Designing a minibinder against a Paenibacillus GreA/GreB domain protein

How does a small helical protein grip a surface where acidic side chains lie among exposed greasy ones? Covering nonpolar groups pays, but taking water from a charge is costly unless a partner replaces it. That is the problem posed by this target, a transcription elongation factor GreA/GreB C-terminal domain-containing protein from Paenibacillus. Every structure and binding outcome here is predicted by a model, not measured.

Target sequence: MSHSKQEKADRGAYHLQLLRLREEKLLFLNAHFPEYDNKRANADKMLDAYTDALDELLRSGEEPQNVVLIGSSVTVTYTEENMTDTFVIVFPDEADPEQNRISFLSPIAEKLLLRTWGDVIPVETPMDVFHVRIDRITVPVTA

Starting binder, 92 residues: MSKELEEKIEKLVDVVIDIRKKMAEKDEALKELFKGGFEKAREKIREILEDLADNPKKIRRFVAREILKGGPPIKEKVLEALKEFEEVKKKS

A model of the two together, with the target as the first chain:
Amino acid sequence: MSHSKQEKADRGAYHLQLLRLREEKLLFLNAHFPEYDNKRANADKMLDAYTDALDELLRSGEEPQNVVLIGSSVTVTYTEENMTDTFVIVFPDEADPEQNRISFLSPIAEKLLLRTWGDVIPVETPMDVFHVRIDRITVPVTA
Amino acid sequence: MSKELEEKIEKLVDVVIDIRKKMAEKDEALKELFKGGFEKAREKIREILEDLADNPKKIRRFVAREILKGGPPIKEKVLEALKEFEEVKKKS
């Protein structure tokens, strides 16, 4: 089965994402975690882990739709309520609540990155604990 | 629905809008979309909260899901608005 033009374009976009994350990590940390505290340290560690995993995925030739990445469209179920939601994980400057485009720095995105479909993840808020199941991961079509 | 309950629902609408405004301030295009008004968004949020008004747990979970997507808000304001809604509902 031959590779589609869309698949080649998607892989090129992930290579550019890898470069961006490596060059702009400190800018992201300074803008969103200006205090040198545990929240910043955790974000730094998460970005390093994500960047390394993305690099390995691209070098291995594995398909990006198997894991949640920045740019993924993700469908989840909040299992206690059997309620679904579909959103796209984006860079912070692309966030748009009306289109359900959420920053990769959001609490839910932080828990979902690098996970695979079928995973059930606990996510805590000050008011509640949710269990979120990943039902579907897709790469949005351009235009 | 009582007038007092409607007032607490409006306070919760304000909280959700504040969460979404925080998202918008990080994106120049999104800032332009929300400039000058959130009237359509407020109406949609109000309808959701009114549909859930008989179930304070569902109200709390709706607000919590907004926090999960938008990031940490002013925590005390959110908790106060939820507490006030729940107290009014308990009296009715």

Each variant makes a few swaps in the binder and is compared with the incumbent, the best design so far. Its swaps carry forward only if it takes the incumbent's place.

Q: What is the predicted binding consequence of R61S, K69I and K75W?

A: Decline, and a large one. In binder helix 4, Arg61 and Lys69 form salt bridges to target Asp128 and Asp85, while Lys75 in helix 5 rests on target Pro126. The variant has no reliable pose. Isoleucine cannot pair with an acid, which may contribute.

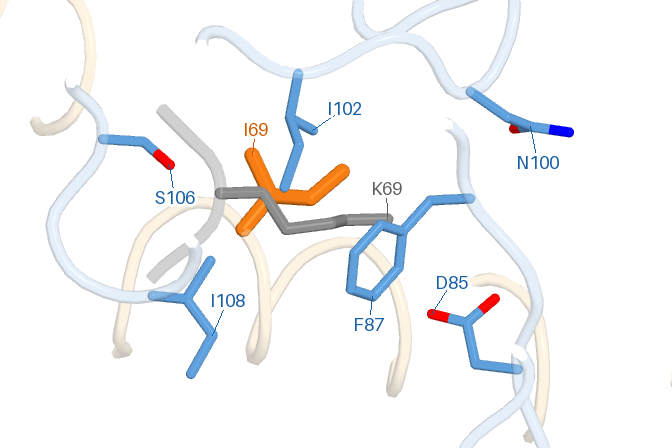
K69I near target Asp85, Asn100 and Ile102, with the old side chain gray, the new one orange and target residues blue. Dashes in these pictures mark polar contacts in a single prediction; the description keeps to bonds found in a majority of the models.

Q: Is the M23R, L68K variant predicted to outperform the incumbent?

A: No, it falls far short and cannot be placed with confidence. Binder Met23 in helix 1 covers target Ala95 and Pro97, and Leu68 in helix 4 lies against target Val123, Thr125 and Phe130. Both swaps bring charge to largely nonpolar surfaces, a plausible cost.

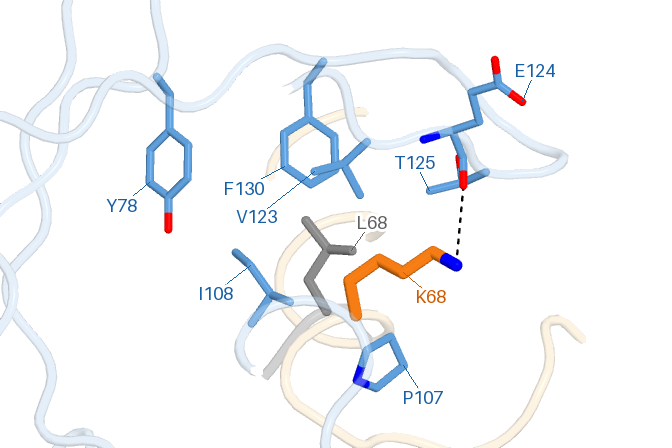
L68K beside target Val123, Thr125 and Phe130.

Q: What should R61N with K83E do to complex formation?

A: It is predicted to be favoured, and this variant becomes the incumbent. Binder Asn61 gives up the salt bridge to target Asp128 but stays against Glu81 and Phe130, so that bridge seems dispensable. Binder position 83, in helix 5, makes no lasting contact either way. Binder Ile67 gains target Pro126, though the contacts do not clearly explain the improvement.

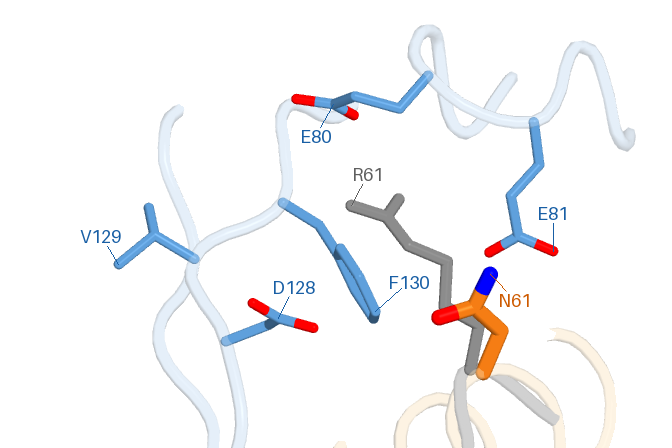
R61N near target Glu81, Asp128 and Phe130.

Q: Which word describes the predicted effect of K26Q, L30Y and G70V on binding?

A: Decline, a steep one, despite new contacts. Gln26, in the binder's first loop, hydrogen-bonds through backbone with target His32, while binder Tyr30 in helix 2 and Val70 in helix 4 reach target Pro97. The former Gly70 only grazes target Ser106 and Pro107. A branched residue may fit poorly there, but the contacts leave the loss unexplained.

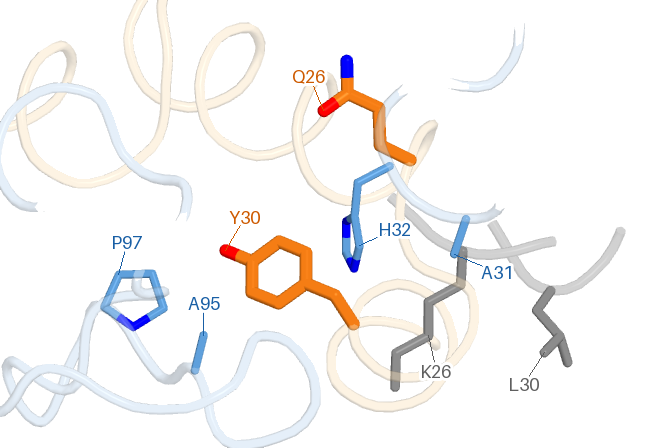
K26Q and L30Y near target His32 and Pro97, with the old binder laid onto the new pose.

Q: Does the model put L68Y, K69M and L82V ahead of the incumbent?

A: No, far behind, with no dependable pose. Tyrosine may crowd the space binder Leu68 fills by target Ile108 and Val123. Methionine lacks the amine that binder Lys69 offers to target Asp85 and Asn100. In helix 5, valine shortens a side chain that touches target Met127.

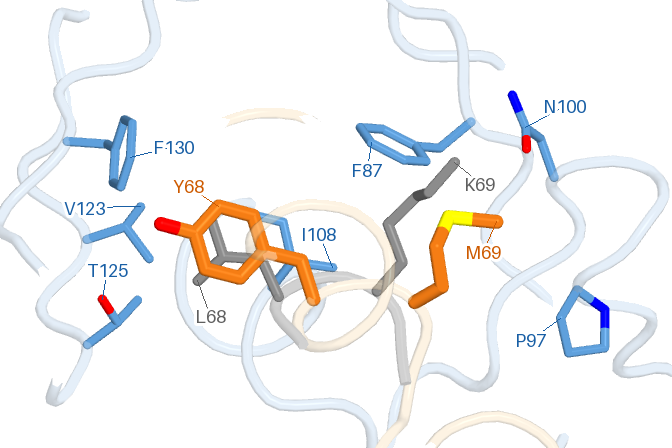
L68Y and K69M among target Phe87, Asn100, Ile108 and Val123.

Q: What is the forecast for complex formation with K44P, R65K and L82I?

A: It is predicted to be strongly disfavoured. Proline removes binder Lys44's salt bridge to target Glu98 and may distort helix 3. In binder helix 4, Lys65 keeps arginine's contacts with target Glu81 and Tyr78 but loses Met83. Binder Ile82 still meets target Met127.

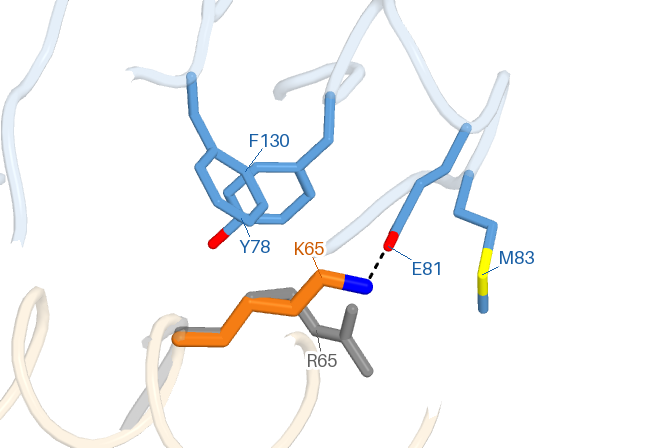
R65K beside target Tyr78, Glu81 and Met83.

Q: What binding change is expected from A24I and A64L?

A: None, so the incumbent stays. Binder Ile24 adds a contact from helix 1 to target Pro97. In helix 4, binder Leu64 keeps alanine's contacts with target Thr125 and Phe130 and adds Met127, but binder Ile67 and Leu82 lose that methionine. The extra bulk may simply trade one contact for another.

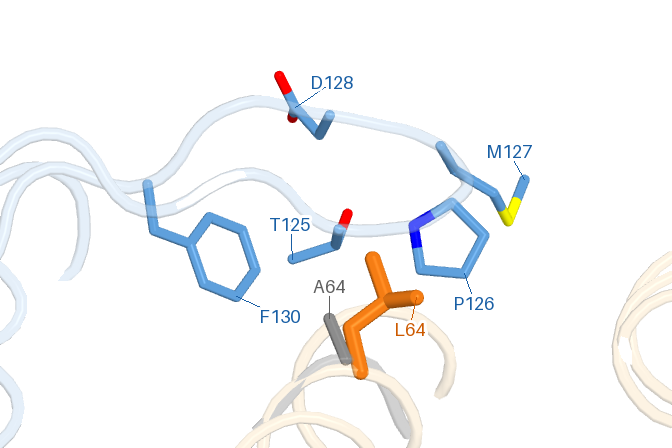
A64L against target Thr125, Met127 and Phe130.

Q: Is it fair to expect E25S, R60L and L68A to beat the incumbent?

A: No, the variant is predicted to underperform. Binder Ala68 retains the backbone hydrogen bond to target Ile108 and touches Phe130, but no longer covers Val123 and Thr125. Binder Leu60 in helix 4 all but lets go of target Met127. Ser25 in the binder loop gains hydrogen bonds to target Asp93 and Ala95, apparently too little compensation, and binder Glu28 nears the like-charged target Asp96.

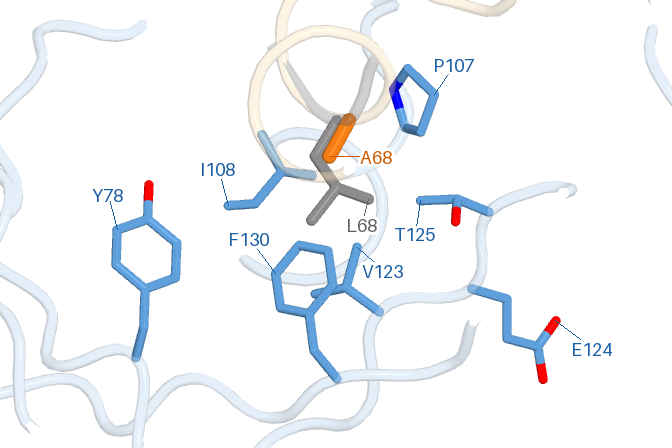
L68A facing target Ile108, Val123, Thr125 and Phe130.

Q: How should complex formation respond to K26Q, R65Q and L79H?

A: It is predicted to be heavily disfavoured. Binder Gln65 still touches target Tyr78 but loses Met83 and the salt bridge to Glu81, a likely cost of removing the charge. In helix 5, binder His79 puts a more polar group on target Met127. Binder position 26 has no steady partner before or after.

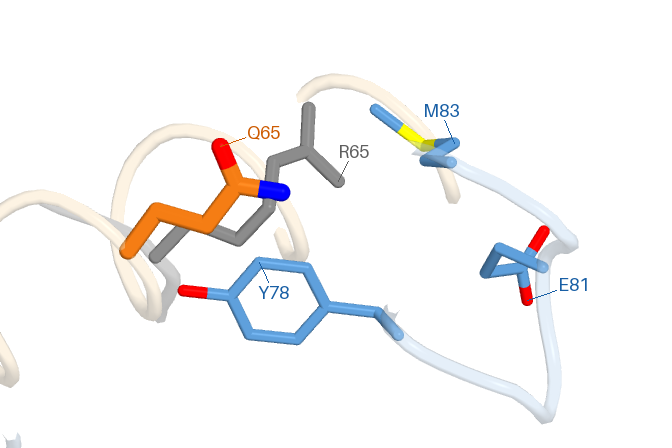
R65Q near target Tyr78, Glu81 and Met83.

Q: What verdict sums up predicted binding after D27S, L30Y and F34Y?

A: Improvement, making this the incumbent. In the binder loop, Asp27 has no stable contact, whereas Ser27 hydrogen-bonds to the backbone of target Asp93 and Ala95. A small neutral hydroxyl can plausibly approach this acidic loop more easily than a carboxylate. In binder helix 2, Tyr30 gains target Pro97 and Tyr34 brushes Glu98. The credit belongs to the set.

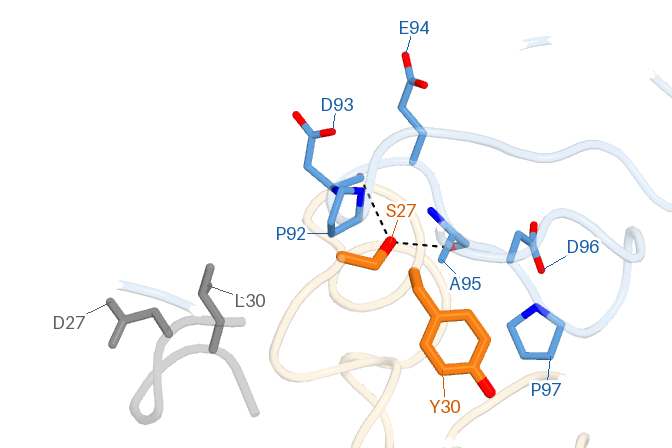
D27S and L30Y by target Asp93, Ala95 and Pro97, with the old binder laid onto the new pose.

Q: Is the S27D, A64L variant computed to bind better than the incumbent?

A: No, it underperforms. Binder Asp27 loses serine's hydrogen bonds and only skims target Asp93. Binder Leu64 again reaches target Met127 as binder Ile67 leaves it. Since A64L was part of a neutral pair earlier, losing the serine is the likelier cause.

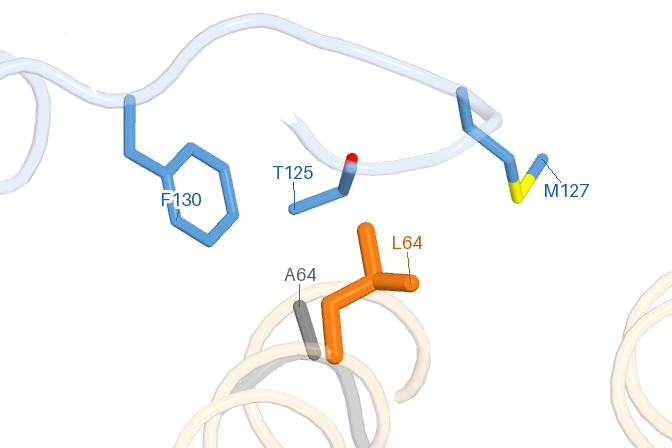
A64L next to target Thr125, Met127 and Phe130.

Q: What do you predict for complex formation with K26R, L68V and K69I?

A: It is predicted to be sharply disfavoured, with no trustworthy pose. In this incumbent, binder Lys26 hydrogen-bonds to the backbone of target Ala31 and leans on His32. Arginine keeps its charge, so suspicion falls more on binder helix 4, where valine shortens position 68 and isoleucine removes the charge facing target Asp85.

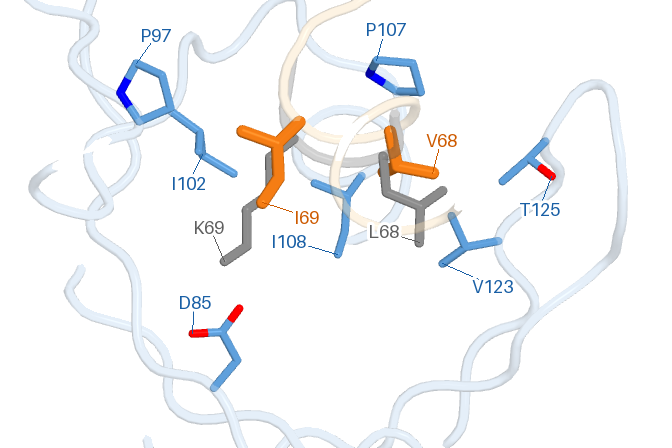
L68V and K69I near target Asp85, Ile102, Val123 and Thr125.

Q: How does modelled binding change with Y30H, L68M and K69E?

A: Decline, again large, and the pose is uncertain. Binder Glu69 would put a negative charge where lysine pairs with target Asp85, so repulsion is a reasonable suspect. The smaller ring at binder position 30, by target Pro97, and the more flexible methionine at 68 cannot be judged separately.

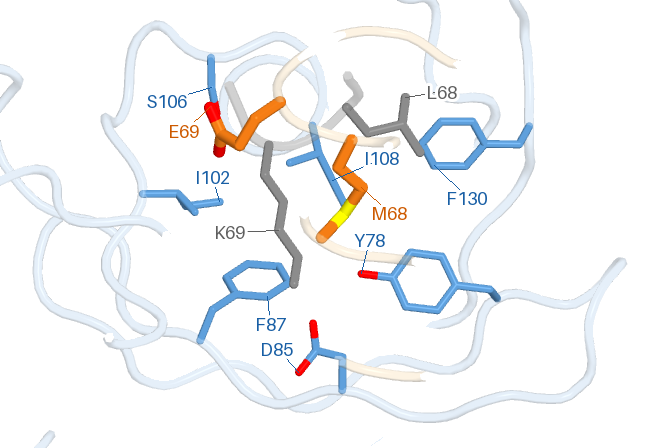
L68M and K69E near target Tyr78, Asp85 and Ile108.

Q: Would K26E with L82A be expected to outdo the incumbent?

A: No, it is predicted to do far worse. Binder Glu26 loses the hydrogen bond to target Ala31 and scarcely reaches His32, since a carboxylate cannot donate to a backbone carbonyl as lysine can. Binder Ala82 still touches target Met127, but with a smaller side chain, and binder Ile67 loses that contact.

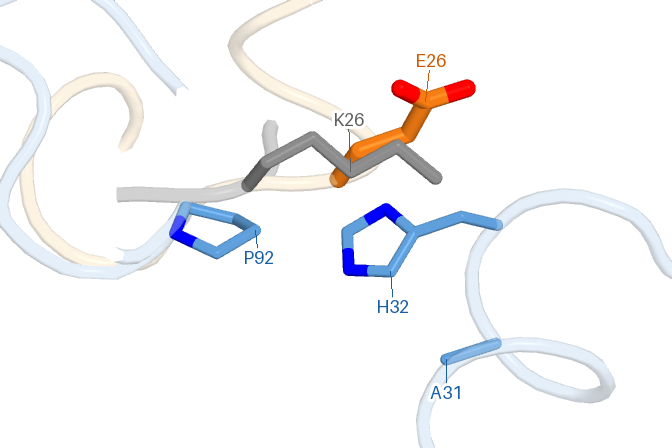
K26E near target Ala31, His32 and Pro92.

Q: How is complex formation likely to fare with K26F, S27Y and I67F?

A: It is predicted to be greatly disfavoured, and no convincing pose emerges. Bulky rings replace both binder loop residues that hydrogen-bond to target backbone. In binder helix 4, phenylalanine replaces the isoleucine fitted against target Pro126 and Met127. Crowding is possible at either site.

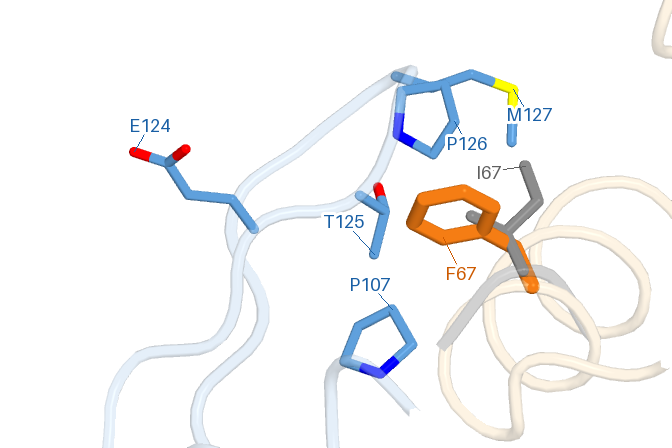
I67F beside target Pro126 and Met127.

Q: What verdict fits the predicted binding effect of G71W and K75Y?

A: Decline. Binder Gly71, in the loop after helix 4, hardly meets target Pro107. Tryptophan there reaches target His32 and Phe33, but binder Lys26 loses His32, and binder Tyr75 gives up lysine's contact with target Pro126. The new ring may displace useful contacts as it makes its own.

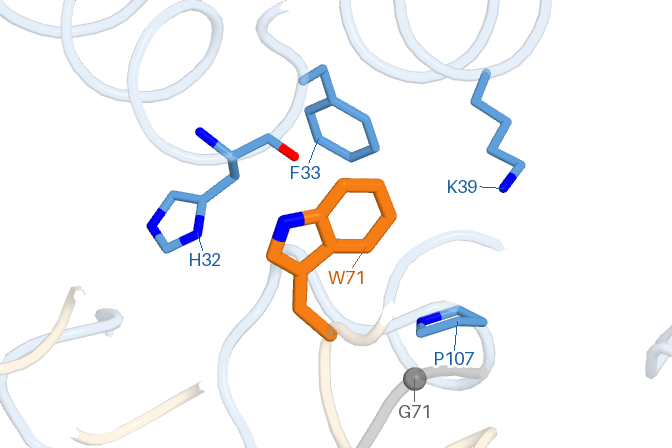
G71W near target His32, Phe33 and Pro107.

Q: Do the predictions rank E28S, K75D and L82A above the incumbent?

A: No, far below. In binder helix 2, Ser28 loses a backbone hydrogen bond to target Asp93, and in helix 5 Asp75 leaves target Pro126. Binder Ala82 keeps target Met127 while binder Ile67 loses it, as in the earlier L82A variant. This suggests that leucine supports the packing around that methionine.

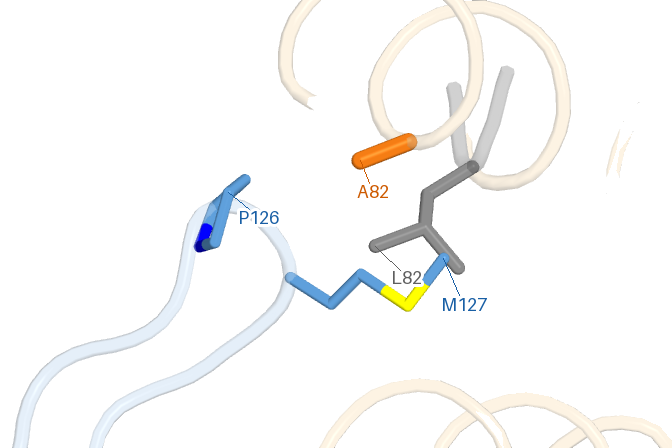
L82A near target Pro126 and Met127, with the old binder laid onto the new pose.

Q: What outcome do you expect for complex formation with K26I, L68D and V78W?

A: It is predicted to be severely disfavoured, with no credible pose. Binder Asp68 would bury a charge against target Val123 and Thr125, probably at high cost. Binder Ile26 has no side-chain donor for target Ala31, and Trp78 greatly enlarges a helix 5 residue at the edge of target Met127.

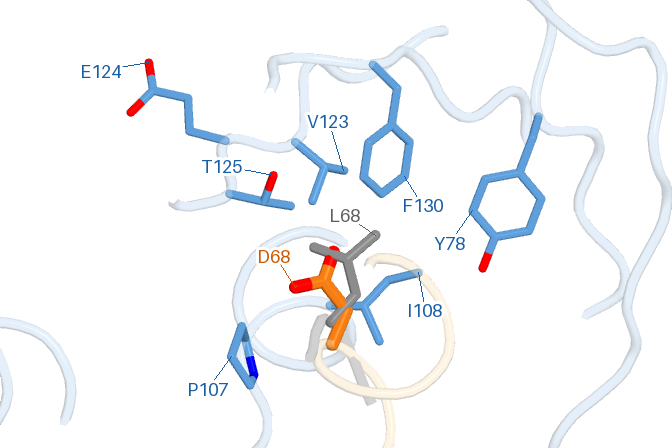
L68D among target Ile108, Val123 and Thr125.

Q: What do A24I, K26Q and P72D do to predicted binding?

A: Improvement, and the variant takes over. Binder Ile24 covers target Pro97 as binder Tyr30 moves off it. Binder Gln26 hydrogen-bonds to the backbone of target Phe28 and nestles against Ala31 and Pro92, while binder Lys22 and Glu25 now hydrogen-bond with target His32. Asp72, in the loop after binder helix 4, meets target Pro126, where proline only grazes Pro107. A24I and K26Q both appeared in variants that gained nothing, so their value probably depends on context.

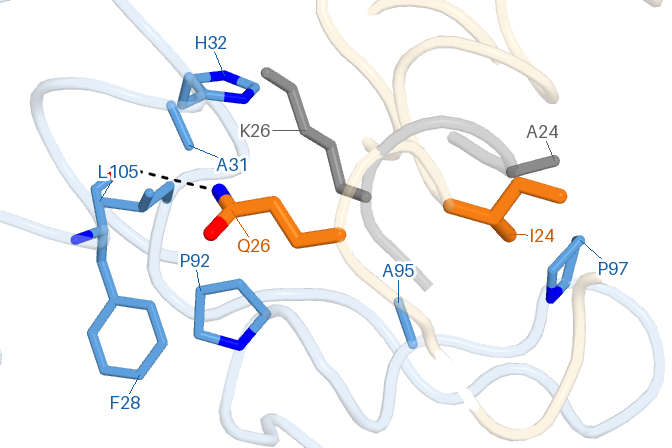
K26Q and A24I near target Phe28, Ala31, Pro92 and Pro97.

This last variant is the best overall. It carries A24I, K26Q, D27S, L30Y, F34Y, R61N, P72D and K83E, and is predicted to bind far better than the start, with a confidently modelled interface.

Final binder: MSKELEEKIEKLVDVVIDIRKKMIEQSEAYKELYKGGFEKAREKIREILEDLADNPKKIRNFVAREILKGGDPIKEKVLEALEEFEEVKKKS

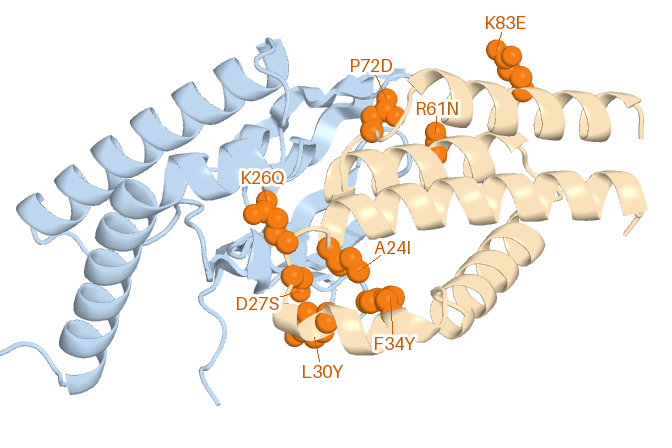
The final complex, with the target pale blue, the binder pale orange and side chains that differ from the start as orange spheres.

What does this target want from a binder? The predictions favour an anchor on binder helix 4: Leu68 against target Tyr78, Val123 and Thr125, Lys69 paired with target Asp85 and Asn100, and Arg65 paired with target Glu81. Every variant altering one of these fares worse, although always alongside other swaps. Neutral asparagine serves at binder position 61, and alanine suffices at 64. Around target Met127, the model favours the aliphatic side chains of binder Ile67, Leu79 and Leu82.

At the other end of the site, the predictions favour nonpolar cover for target Pro97, from binder Met23 and Ile24, and neutral hydrogen-bonding residues, binder Gln26 and Ser27, that reach target backbone. They weigh against charge at binder position 68, acids at 26, 27 or 69, proline in helix 3, shrinking Leu82, and large rings added merely to make more contact.